# Fitting an antibody Fv to Omega-protein

How can one antibody surface accommodate both exposed hydrocarbon and concentrated charge? That was the problem at this site on Omega-protein from Enterobacteriaceae, where aromatic rings and valines lay beside a stretch rich in lysine and arginine.

The target sequence: MRKIRCLFVLRDGAAGVFLAANTFPKSRETRAPLVEELLSLPRPSAGKNCVILADAPQQDPEGNKTMVRFSRKTKQQYVSSEKDGKATGWSAFYVDGKWVEGKK

The starting Fv: VH: EVQLVESGAEVKKPGSSVKVSCKASGDTSNIVIISWVRQAPGQGLEWMGGILTVIPLTNYAQKFQGRVTITADESTSTAYMELSSLRSEDTAVYYCARESDLEVNDKNYDPDDDVWGQGTTVTVSS VL: QSALTQPASVSGSLGQSVTISCTGSSSDIGGQGSVSWYQQHPGKAPNLMIYDTIRASGVSNRFSGSKSGNTASLTISGLQAEDEADYYCSSFVGITTLVFGGGTKLTVL

This is the structural model for those sequences.
């Protein structure tokens, strides 16, 4: 059964772009958004990262949907894909004003 | 367990080049940064440059720009640092360091995956 | 300039506590900046002790990391002789760009 999207809202904060429960702070649940969700959900005001991330590839070369990730170590957002809940090894990074797909 | 093994010690003449290798084993992550850091005798740690291997994307410290080249060979899980136009002040121990899995997102970060090589002593003397 | 500043030396007696500071810019330390702490004994490679507040496996809970404003701190309680070493802080300031502090020599009296 698909989860109802109205339970989560997009945030563009210090930890990058993520989905947070619409009842925050009562529920502190978060998840990584699919890139496609950045196109269909209301954007936070002044959400510059959302604009950049929404232009990322929506699928990997094998057709798997892509999702937003955040590295707390480097403070960088990037996109990756999963298949059956497992990382595929595909990624893309925003470099010099454009999205560049990683090898492997 | 991830391990980094560097190439052996080198004795070089001024004006020559050195290329240090850094081979990873036990690493299953495909999104890795390899940093190169040196330490002259009695001195602190000095960052030279780093490579995000999957693109690749490299950056160098301004001090070494034009003399250092950092590369990676994914097929052998080996990174390289080459320093040219060596001088006596380049005598140091050269370390590679792995910065683990950028895919950690709201999951626990495991600092045990952030390992260093054993160091490569490079001596530059006439 | 994104250098991280540490005191050159710190000392403490066995069983006491010491704190080593690491100060940088708001982009390097402040806000969402994460700081790593390394311990280095003579002749050996540095070892990661703490990433932000998370200790590496095998690191005693006598070691703790904290941050306030643009200053990160490493606190070592219950000093032991083996704690005598050099300590470095570091932070990423870009996706592949790393900065280190100048290092602090800890002497156990």
């Amino acid at each position: 059964m698909r989860k109802i999207r109205c339970l989560f809202v997009l945030r563009d904060g210090a930890a990058g772009v993520f989905l947070a429960a619409n009842t925050f702070p009562k529920s502190r649940e978060t998840r990584a958004p699919l890139v496609e969700e950045l196109l269909s959900l209301p954007r936070p005001s002044a959400g510059k990262n959302c604009v950049i991330l929404a232009d990322a590839p929506q699928q990997d070369p094998e057709g798997n949907k892509t999702m937003v990730r955040f590295s707390r170590k480097t403070k960088q957002q990037y996109v990756s894909s999963e298949k059956d809940g497992k990382a595929t090894g595909w990624s893309a990074f925003y470099v010099d004003g454009k999205w560049v797909e990683g090898k492997k | 367990e991830v391990q980094l093994v560097e190439s052996g010690a080198e004795v070089k003449k001024p004006g020559s080049s050195v290329k240090v290798s850094c081979k990873a084993s036990g690493d299953t992550s495909n999104i890795v940064i390899i940093s190169w850091v040196r330490q002259a005798p009695g001195q602190g740690l000095e960052w030279m440059g780093g490579i995000l291997t999957v693109i690749p994307l490299t950056n160098y410290a301004q001090k070494f720009q034009g003399r250092v080249t950092i590369t990676a060979d994914e097929s052998t899980s080996t990174a390289y640092m080459e320093l040219s136009s060596l001088r006596s002040e380049d005598t140091a121990v050269y370390y590679c360091a792995r910065e683990s899995d950028l895919e950690v997102n709201d999951k626990n970060y495991d600092p045990d995956d952030d390992v260093w090589g054993q160091g490569t002593t490079v001596t530059v003397s006439s | 300039q994104s250098a991280l500043t540490q005191p050159a030396s710190v000392s403490g007696s066995l069983g006491q506590s010491v704190t080593i500071s690491c100060t940088g810019s708001s982009s390097d330390i402040g806000g969402q900046g994460s700081v790593s702490w390394y311990q280095q004994h003579p002749g050996k490679a540095p070892n990661l002790m703490i990433y932000d507040t998370i200790r590496a496996s095998g690191v005693s809970n006598r070691f703790s990391g904290s941050k306030s404003g643009n200053t990160a701190s490493l606190t070592i309680s219950g000093l032991q002789a083996e704690d005598e070493a050099d300590y470095y802080c570091s932070s990423f300031v870009g996706i592949t760009t790393l900065v280190f502090g100048g290092g602090t020599k800890l002497t156990v009296l």

HC and LC mark the antibody's heavy and light chains, and residues without either label belong to the target. Numbering is sequential along each chain. Nothing here was measured: the structures were predicted, and every binding outcome was inferred from them.

Initially, HC I31, HC L52, HC V54, HC I55 and LC I95 gathered around F93, while HC E99 and HC D114 formed salt bridges with K73. Each design was made from the best so far, called the reference, and compared with it.

## 1. HC N30->E and HC D106->L

HC N30 in CDR-H1 rested against G89, while HC D106 in CDR-H3 had no steady partner. Predicted binding was about the same, and the start remained the reference. The variant could not be placed reliably, leaving its contacts unknown.

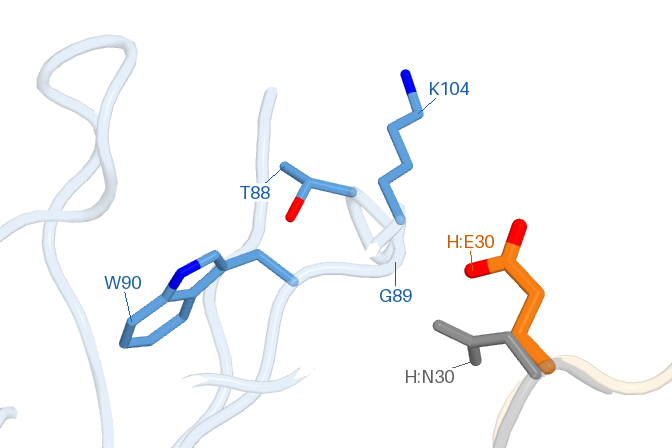
HC N30->E near T88, G89, W90 and K104, with the old side chain gray, the new one orange and target residues blue. These views use one predicted model apiece and draw its polar contacts as dashes; a bond that most other predictions lack is treated as absent in the text.

## 2. HC N105->W and LC I95->W

HC N105 in CDR-H3 grazed R69, and LC I95 in CDR-L3 lay against Q76 and F93. Predicted affinity rose sharply, and both tryptophans were carried forward.

HC W105 reached T30, R31 and A32, while LC W95 added S71, T74 and Y78 to its predecessor's contacts. The broad rings probably covered enough surface to outweigh a lost salt bridge between LC D52 and R72, though their separate shares were unclear.

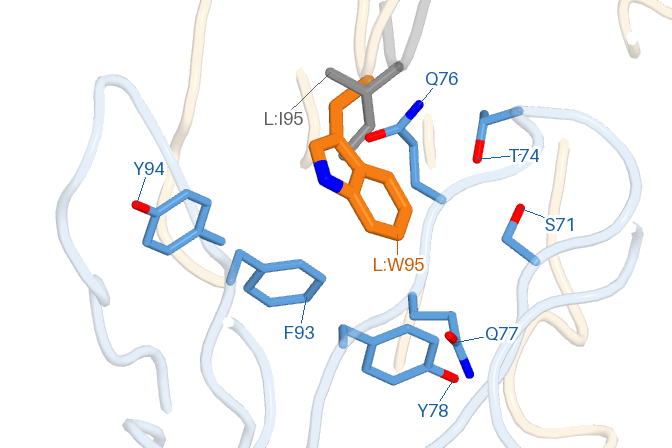
LC I95->W among S71, T74, Q76, Y78 and F93.

## 3. HC L57->Y

In CDR-H2, HC L57 touched V95. With tyrosine there, the modelled interaction got stronger, giving a new reference.

The tyrosine retained V95 and also contacted D96, forming a hydrogen bond, while HC I55 gained V100 and E101. A ring with a polar tip seemed to suit this boundary between nonpolar and charged surface.

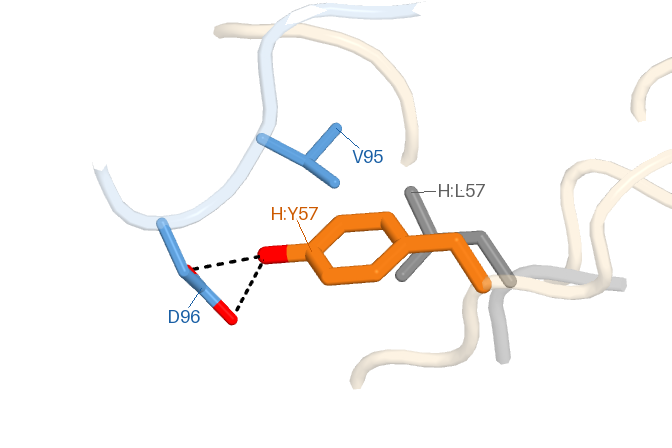
HC L57->Y beside V95 and D96.

## 4. HC Y109->R and LC W95->R

HC Y109 in CDR-H3 made a backbone hydrogen bond to R72, and LC W95 covered a patch including Y78, F93 and V95. This design came out far behind in the prediction and was dropped.

No dependable pose emerged. Bringing positive charges toward a basic site while removing a well-packed ring was plausibly costly, but neither edit could be blamed alone.

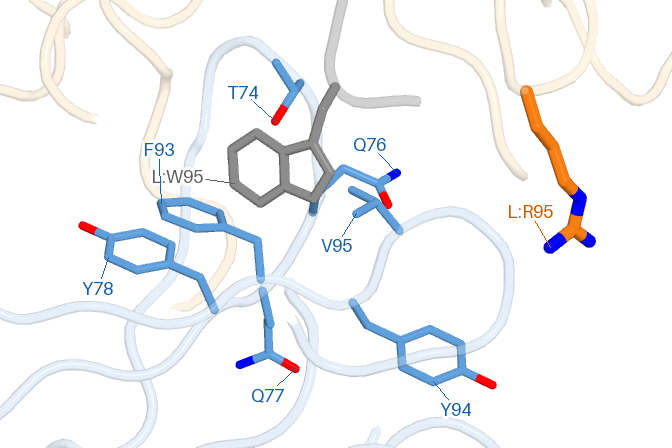
LC W95->R laid onto the reference pose, near T74, Q76, Y78, F93 and V95.

## 5. HC Y57->P, HC D112->E and LC Y51->P

HC Y57 engaged V95 and D96. HC D112 in CDR-H3 brushed K73, against which the framework residue LC Y51 rested. Predicted binding was greatly reduced, so the reference stood.

Neither new HC residue held a contact, and LC P51 scarcely reached K73. Losing the aromatic rings probably mattered, and proline may also have strained the backbone.

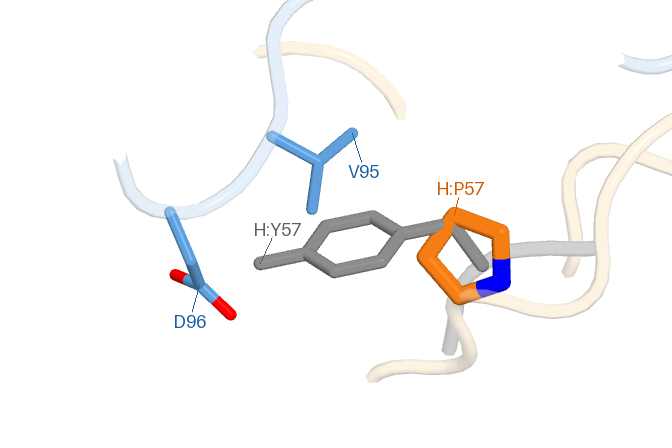
HC Y57->P beside V95 and D96.

## 6. HC V54->L

HC V54 in CDR-H2 sat against F93, G102, K103 and K104. Lengthening it left predicted affinity essentially level, and valine stayed. Leucine met the same residues, suggesting that the extra carbon found nothing new to cover.

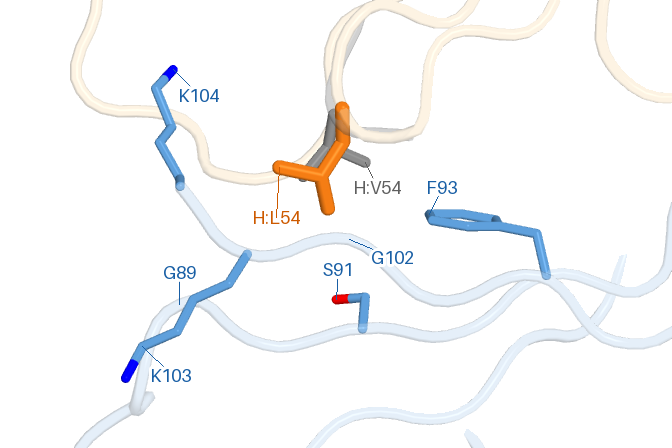
HC V54->L near F93, G102, K103 and K104.

## 7. HC S29->E, LC G31->L and LC F92->Y

HC S29 in CDR-H1 made a backbone hydrogen bond to K104, LC G31 in CDR-L1 skimmed K75, and LC F92 in CDR-L3 leaned on T74. The prediction showed little difference, and no edit was kept.

HC E29 only grazed K104, and LC L31 found no partner. LC Y92 contacted K73 and T74, apparently serving much as phenylalanine had.

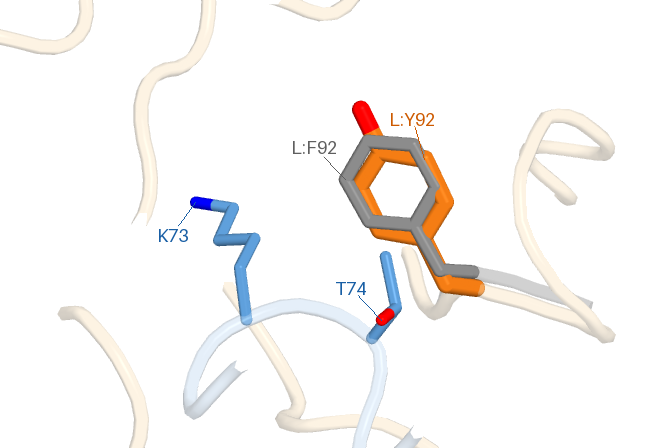
LC F92->Y next to K73 and T74.

## 8. LC G33->S

LC G33 in CDR-L1 lay just within reach of K75. Predicted binding was practically unchanged, as was the reference. Serine remained equally marginal. HC D101 lost S71 and HC W105 lost A32, so the contacts did not fully explain the tie.

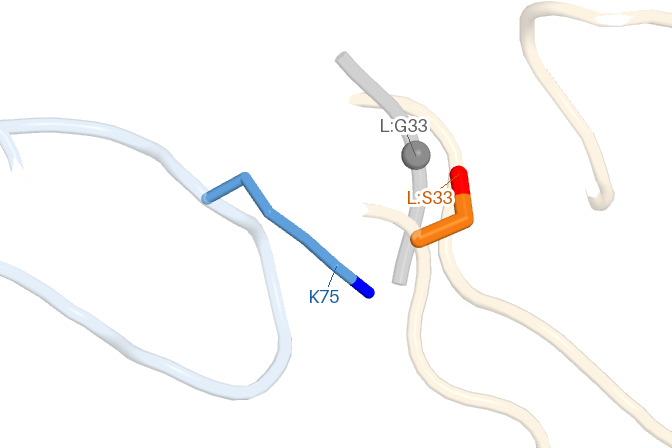
LC G33->S near K75.

## 9. HC P56->D, HC L102->D and HC E103->D

HC P56 in CDR-H2 had no lasting contact. In CDR-H3, HC L102 and HC E103 made backbone hydrogen bonds to Y78 and R69, respectively. The design came out ahead in the prediction, and all three aspartates entered the reference.

HC D102 lay against R72 with a salt bridge and a backbone-to-backbone hydrogen bond, and HC D103 formed a salt bridge with R69. HC D56 remained unengaged. Pairing short acids with the arginines was the likely benefit, although no edit was isolated.

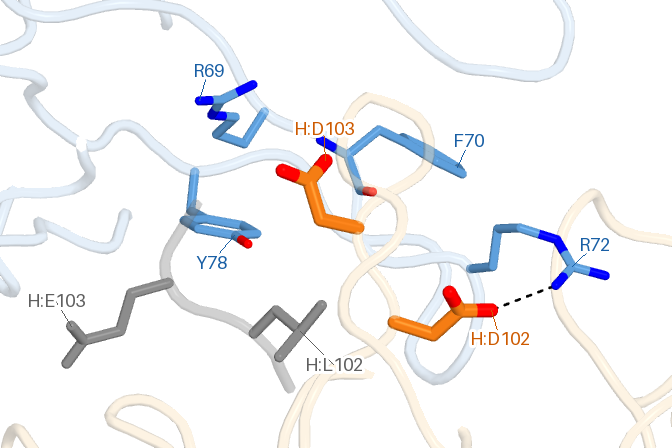
HC L102->D and HC E103->D near R69, F70, R72 and Y78, with the old binder laid onto the new pose.

## 10. HC D101->K, LC G31->E and LC D52->L

HC D101 in CDR-H3 hydrogen-bonded to S71 and Y78, LC G31 had no steady contact, and LC D52 in CDR-L2 was again paired with R72. The modelled interaction held about even, and the edits were set aside.

LC L52 gave up the salt bridge, but HC K101 made backbone hydrogen bonds with S71 and K73 and still touched Y78, while LC E31 reached A14. Gains and losses may have cancelled.

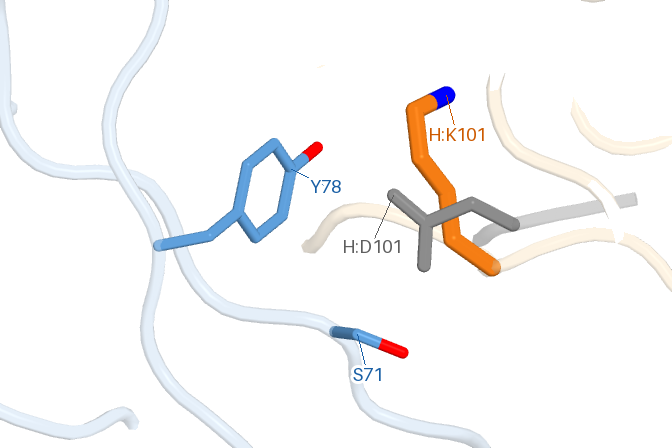
HC D101->K beside S71 and Y78.

## 11. LC F92->Q

LC F92 lay across K73 and T74 and made a backbone hydrogen bond to K75. Predicted affinity fell with glutamine, so phenylalanine was retained.

Of those partners only T74 remained, and the salt bridge from HC E99 to K73 disappeared, despite new contacts elsewhere. Since tyrosine had been tolerated, an aromatic ring here probably helped position the K73 loop.

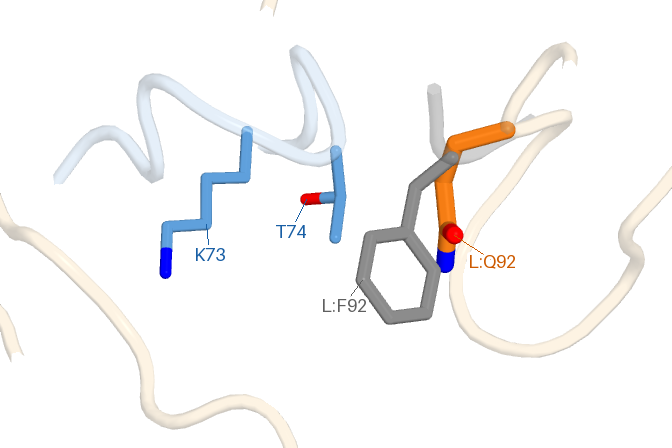
LC F92->Q next to K73 and T74.

## 12. HC D103->V

HC D103 held R69 through close contact and a salt bridge. This single edit made the modelled interaction much weaker and was discarded.

Valine only brushed R69, Y78, S80 and A87. HC D101 also lost Y78, and HC D102 lost its backbone bond with R72. The acid appeared both to pair with the arginine and to seat the neighbouring part of CDR-H3.

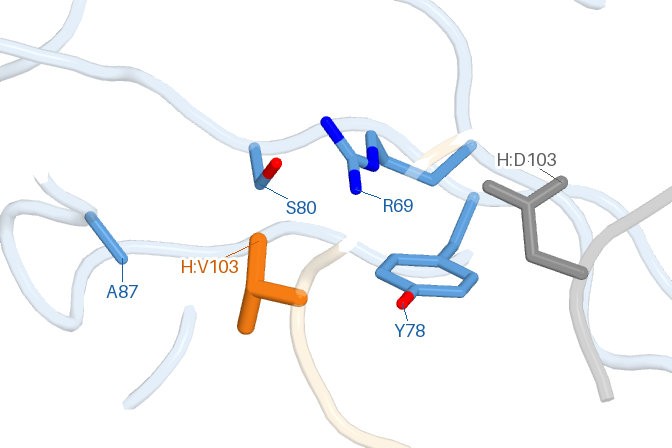
HC D103->V near R69, Y78, S80 and A87, with the old binder laid onto the new pose.

## 13. HC E99->D, HC W105->F and LC G31->R

HC E99 in CDR-H3 paired with K73, HC W105 spanned F18, T30, R31, A32 and R69, and LC G31 was unengaged. Predicted binding was reduced, leaving the reference in place.

HC D99 preserved the salt bridge, and LC R31 bonded to the K75 backbone, but HC F105 kept only F18. The smaller ring was a plausible cause, though the accompanying edits left that uncertain.

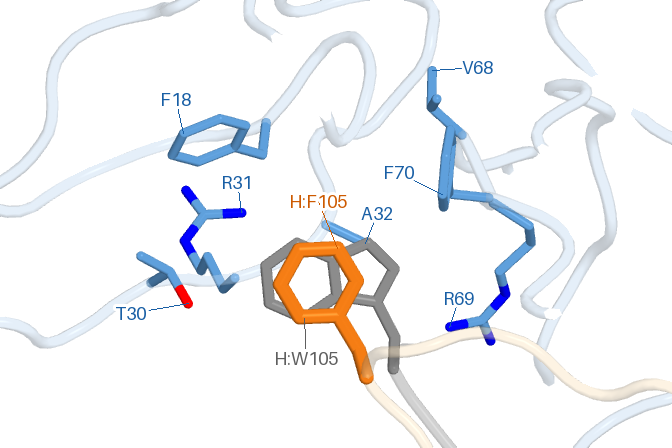
HC W105->F among F18, T30, R31, A32 and R69.

## 14. HC I31->L and LC S27->P

HC I31 in CDR-H1 nestled against Y78 and F93, while LC S27 in CDR-L1 hardly met K75. Predicted affinity barely moved, and neither edit was adopted. Leucine contacted both rings and proline had no steady partner, so probably little of importance had changed.

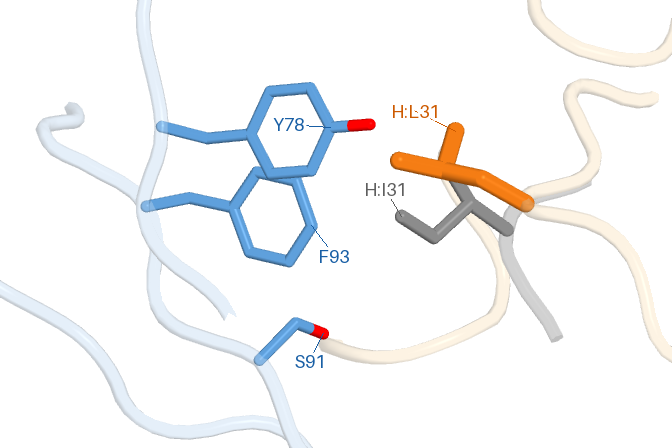
HC I31->L beside Y78, S91 and F93.

## 15. HC W105->F

Here the tryptophan spanning F18, T30, R31, A32 and R69 was replaced on its own. The design fell behind in the prediction, and tryptophan stayed.

Phenylalanine held no steady contact, and HC D101 shifted from Y78 toward R72 and K73, as in design 13. This edit alone was therefore costly, probably because a single ring could not span the patch.

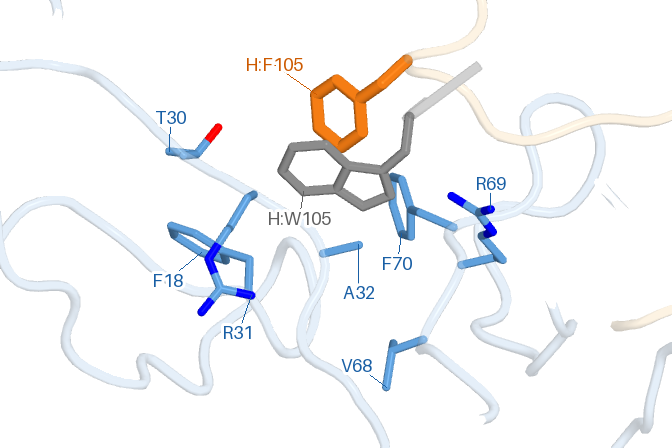
HC W105->F with F18, T30, R31, A32, V68, R69 and F70.

## 16. LC S91->Y and LC W95->T

In CDR-L3, LC S91 hydrogen-bonded to K75, and LC W95 covered S71, T74, Q76, Y78 and F93. The modelled interaction got weaker, and both edits were dropped.

LC Y91 lost the hydrogen bond, while LC T95 merely skimmed T74, Q76 and V95. Either loss could have contributed, although the result agreed with designs 2 and 4 in suggesting a preference for LC W95.

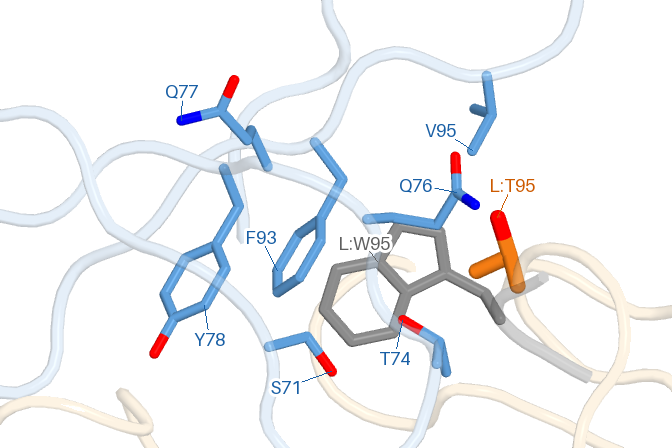
LC W95->T among S71, T74, Q76, Y78, F93 and V95.

## 17. LC Q32->I

LC Q32 in CDR-L1 touched A14 and F70. Predicted binding was much the same with isoleucine, which was not kept. It added A15 and R72, and HC Y109 gained a hydrogen bond to K73. Why these contacts brought no benefit was unclear.

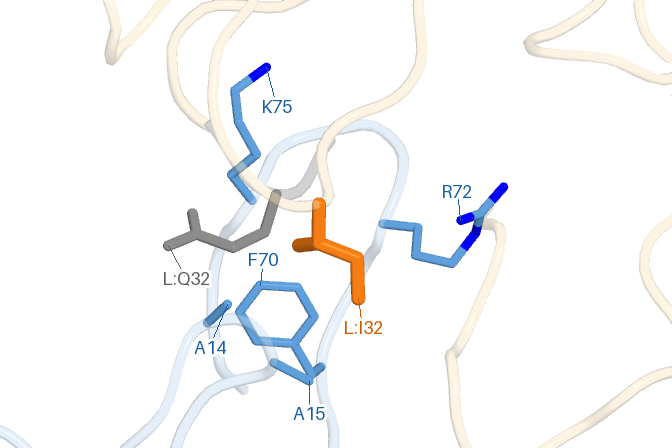
LC Q32->I near A14, A15, F70 and R72.

## What this target wants from a binder

Design 9 was the best overall, far ahead of the start in predicted binding and with a confidently modelled interface. It carried HC P56->D, HC L57->Y, HC L102->D, HC E103->D, HC N105->W and LC I95->W.

Its sequence: VH: EVQLVESGAEVKKPGSSVKVSCKASGDTSNIVIISWVRQAPGQGLEWMGGILTVIDYTNYAQKFQGRVTITADESTSTAYMELSSLRSEDTAVYYCARESDDDVWDKNYDPDDDVWGQGTTVTVSS VL: QSALTQPASVSGSLGQSVTISCTGSSSDIGGQGSVSWYQQHPGKAPNLMIYDTIRASGVSNRFSGSKSGNTASLTISGLQAEDEADYYCSSFVGWTTLVFGGGTKLTVL

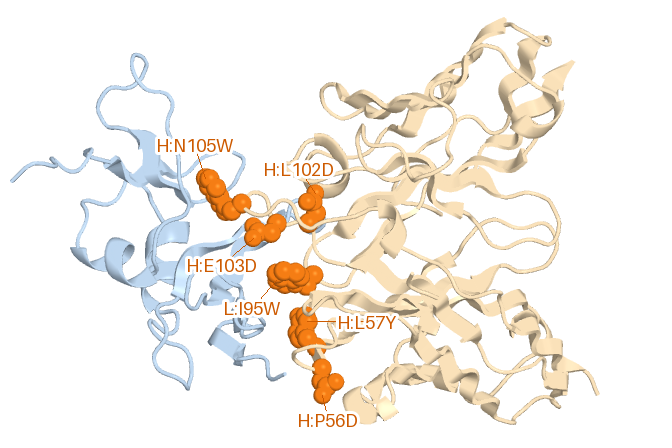
The final complex, with the target pale blue, the binder pale orange and side chains differing from the start as orange spheres.

The predictions favored acids facing the basic stretch, most clearly HC D103 at R69, alongside HC D102 at R72 and HC E99 and HC D114 at K73. They also favored aromatic rings: HC W105 across F18 and T30 to A32, LC W95 against Y78 and F93, HC Y57 at V95 and D96, and phenylalanine or tyrosine at LC position 92. Aliphatic side chains completed the cluster around F93, with leucine tolerated at HC positions 31 and 54.

The models argued against removing the acid at HC position 103, shrinking HC W105 or replacing LC F92 with glutamine. Less directly, combined edits cautioned against arginine or threonine at LC position 95 and prolines in place of contacting tyrosines. Designs with CDR-L1 edits brought no predicted gain, even when they added contacts.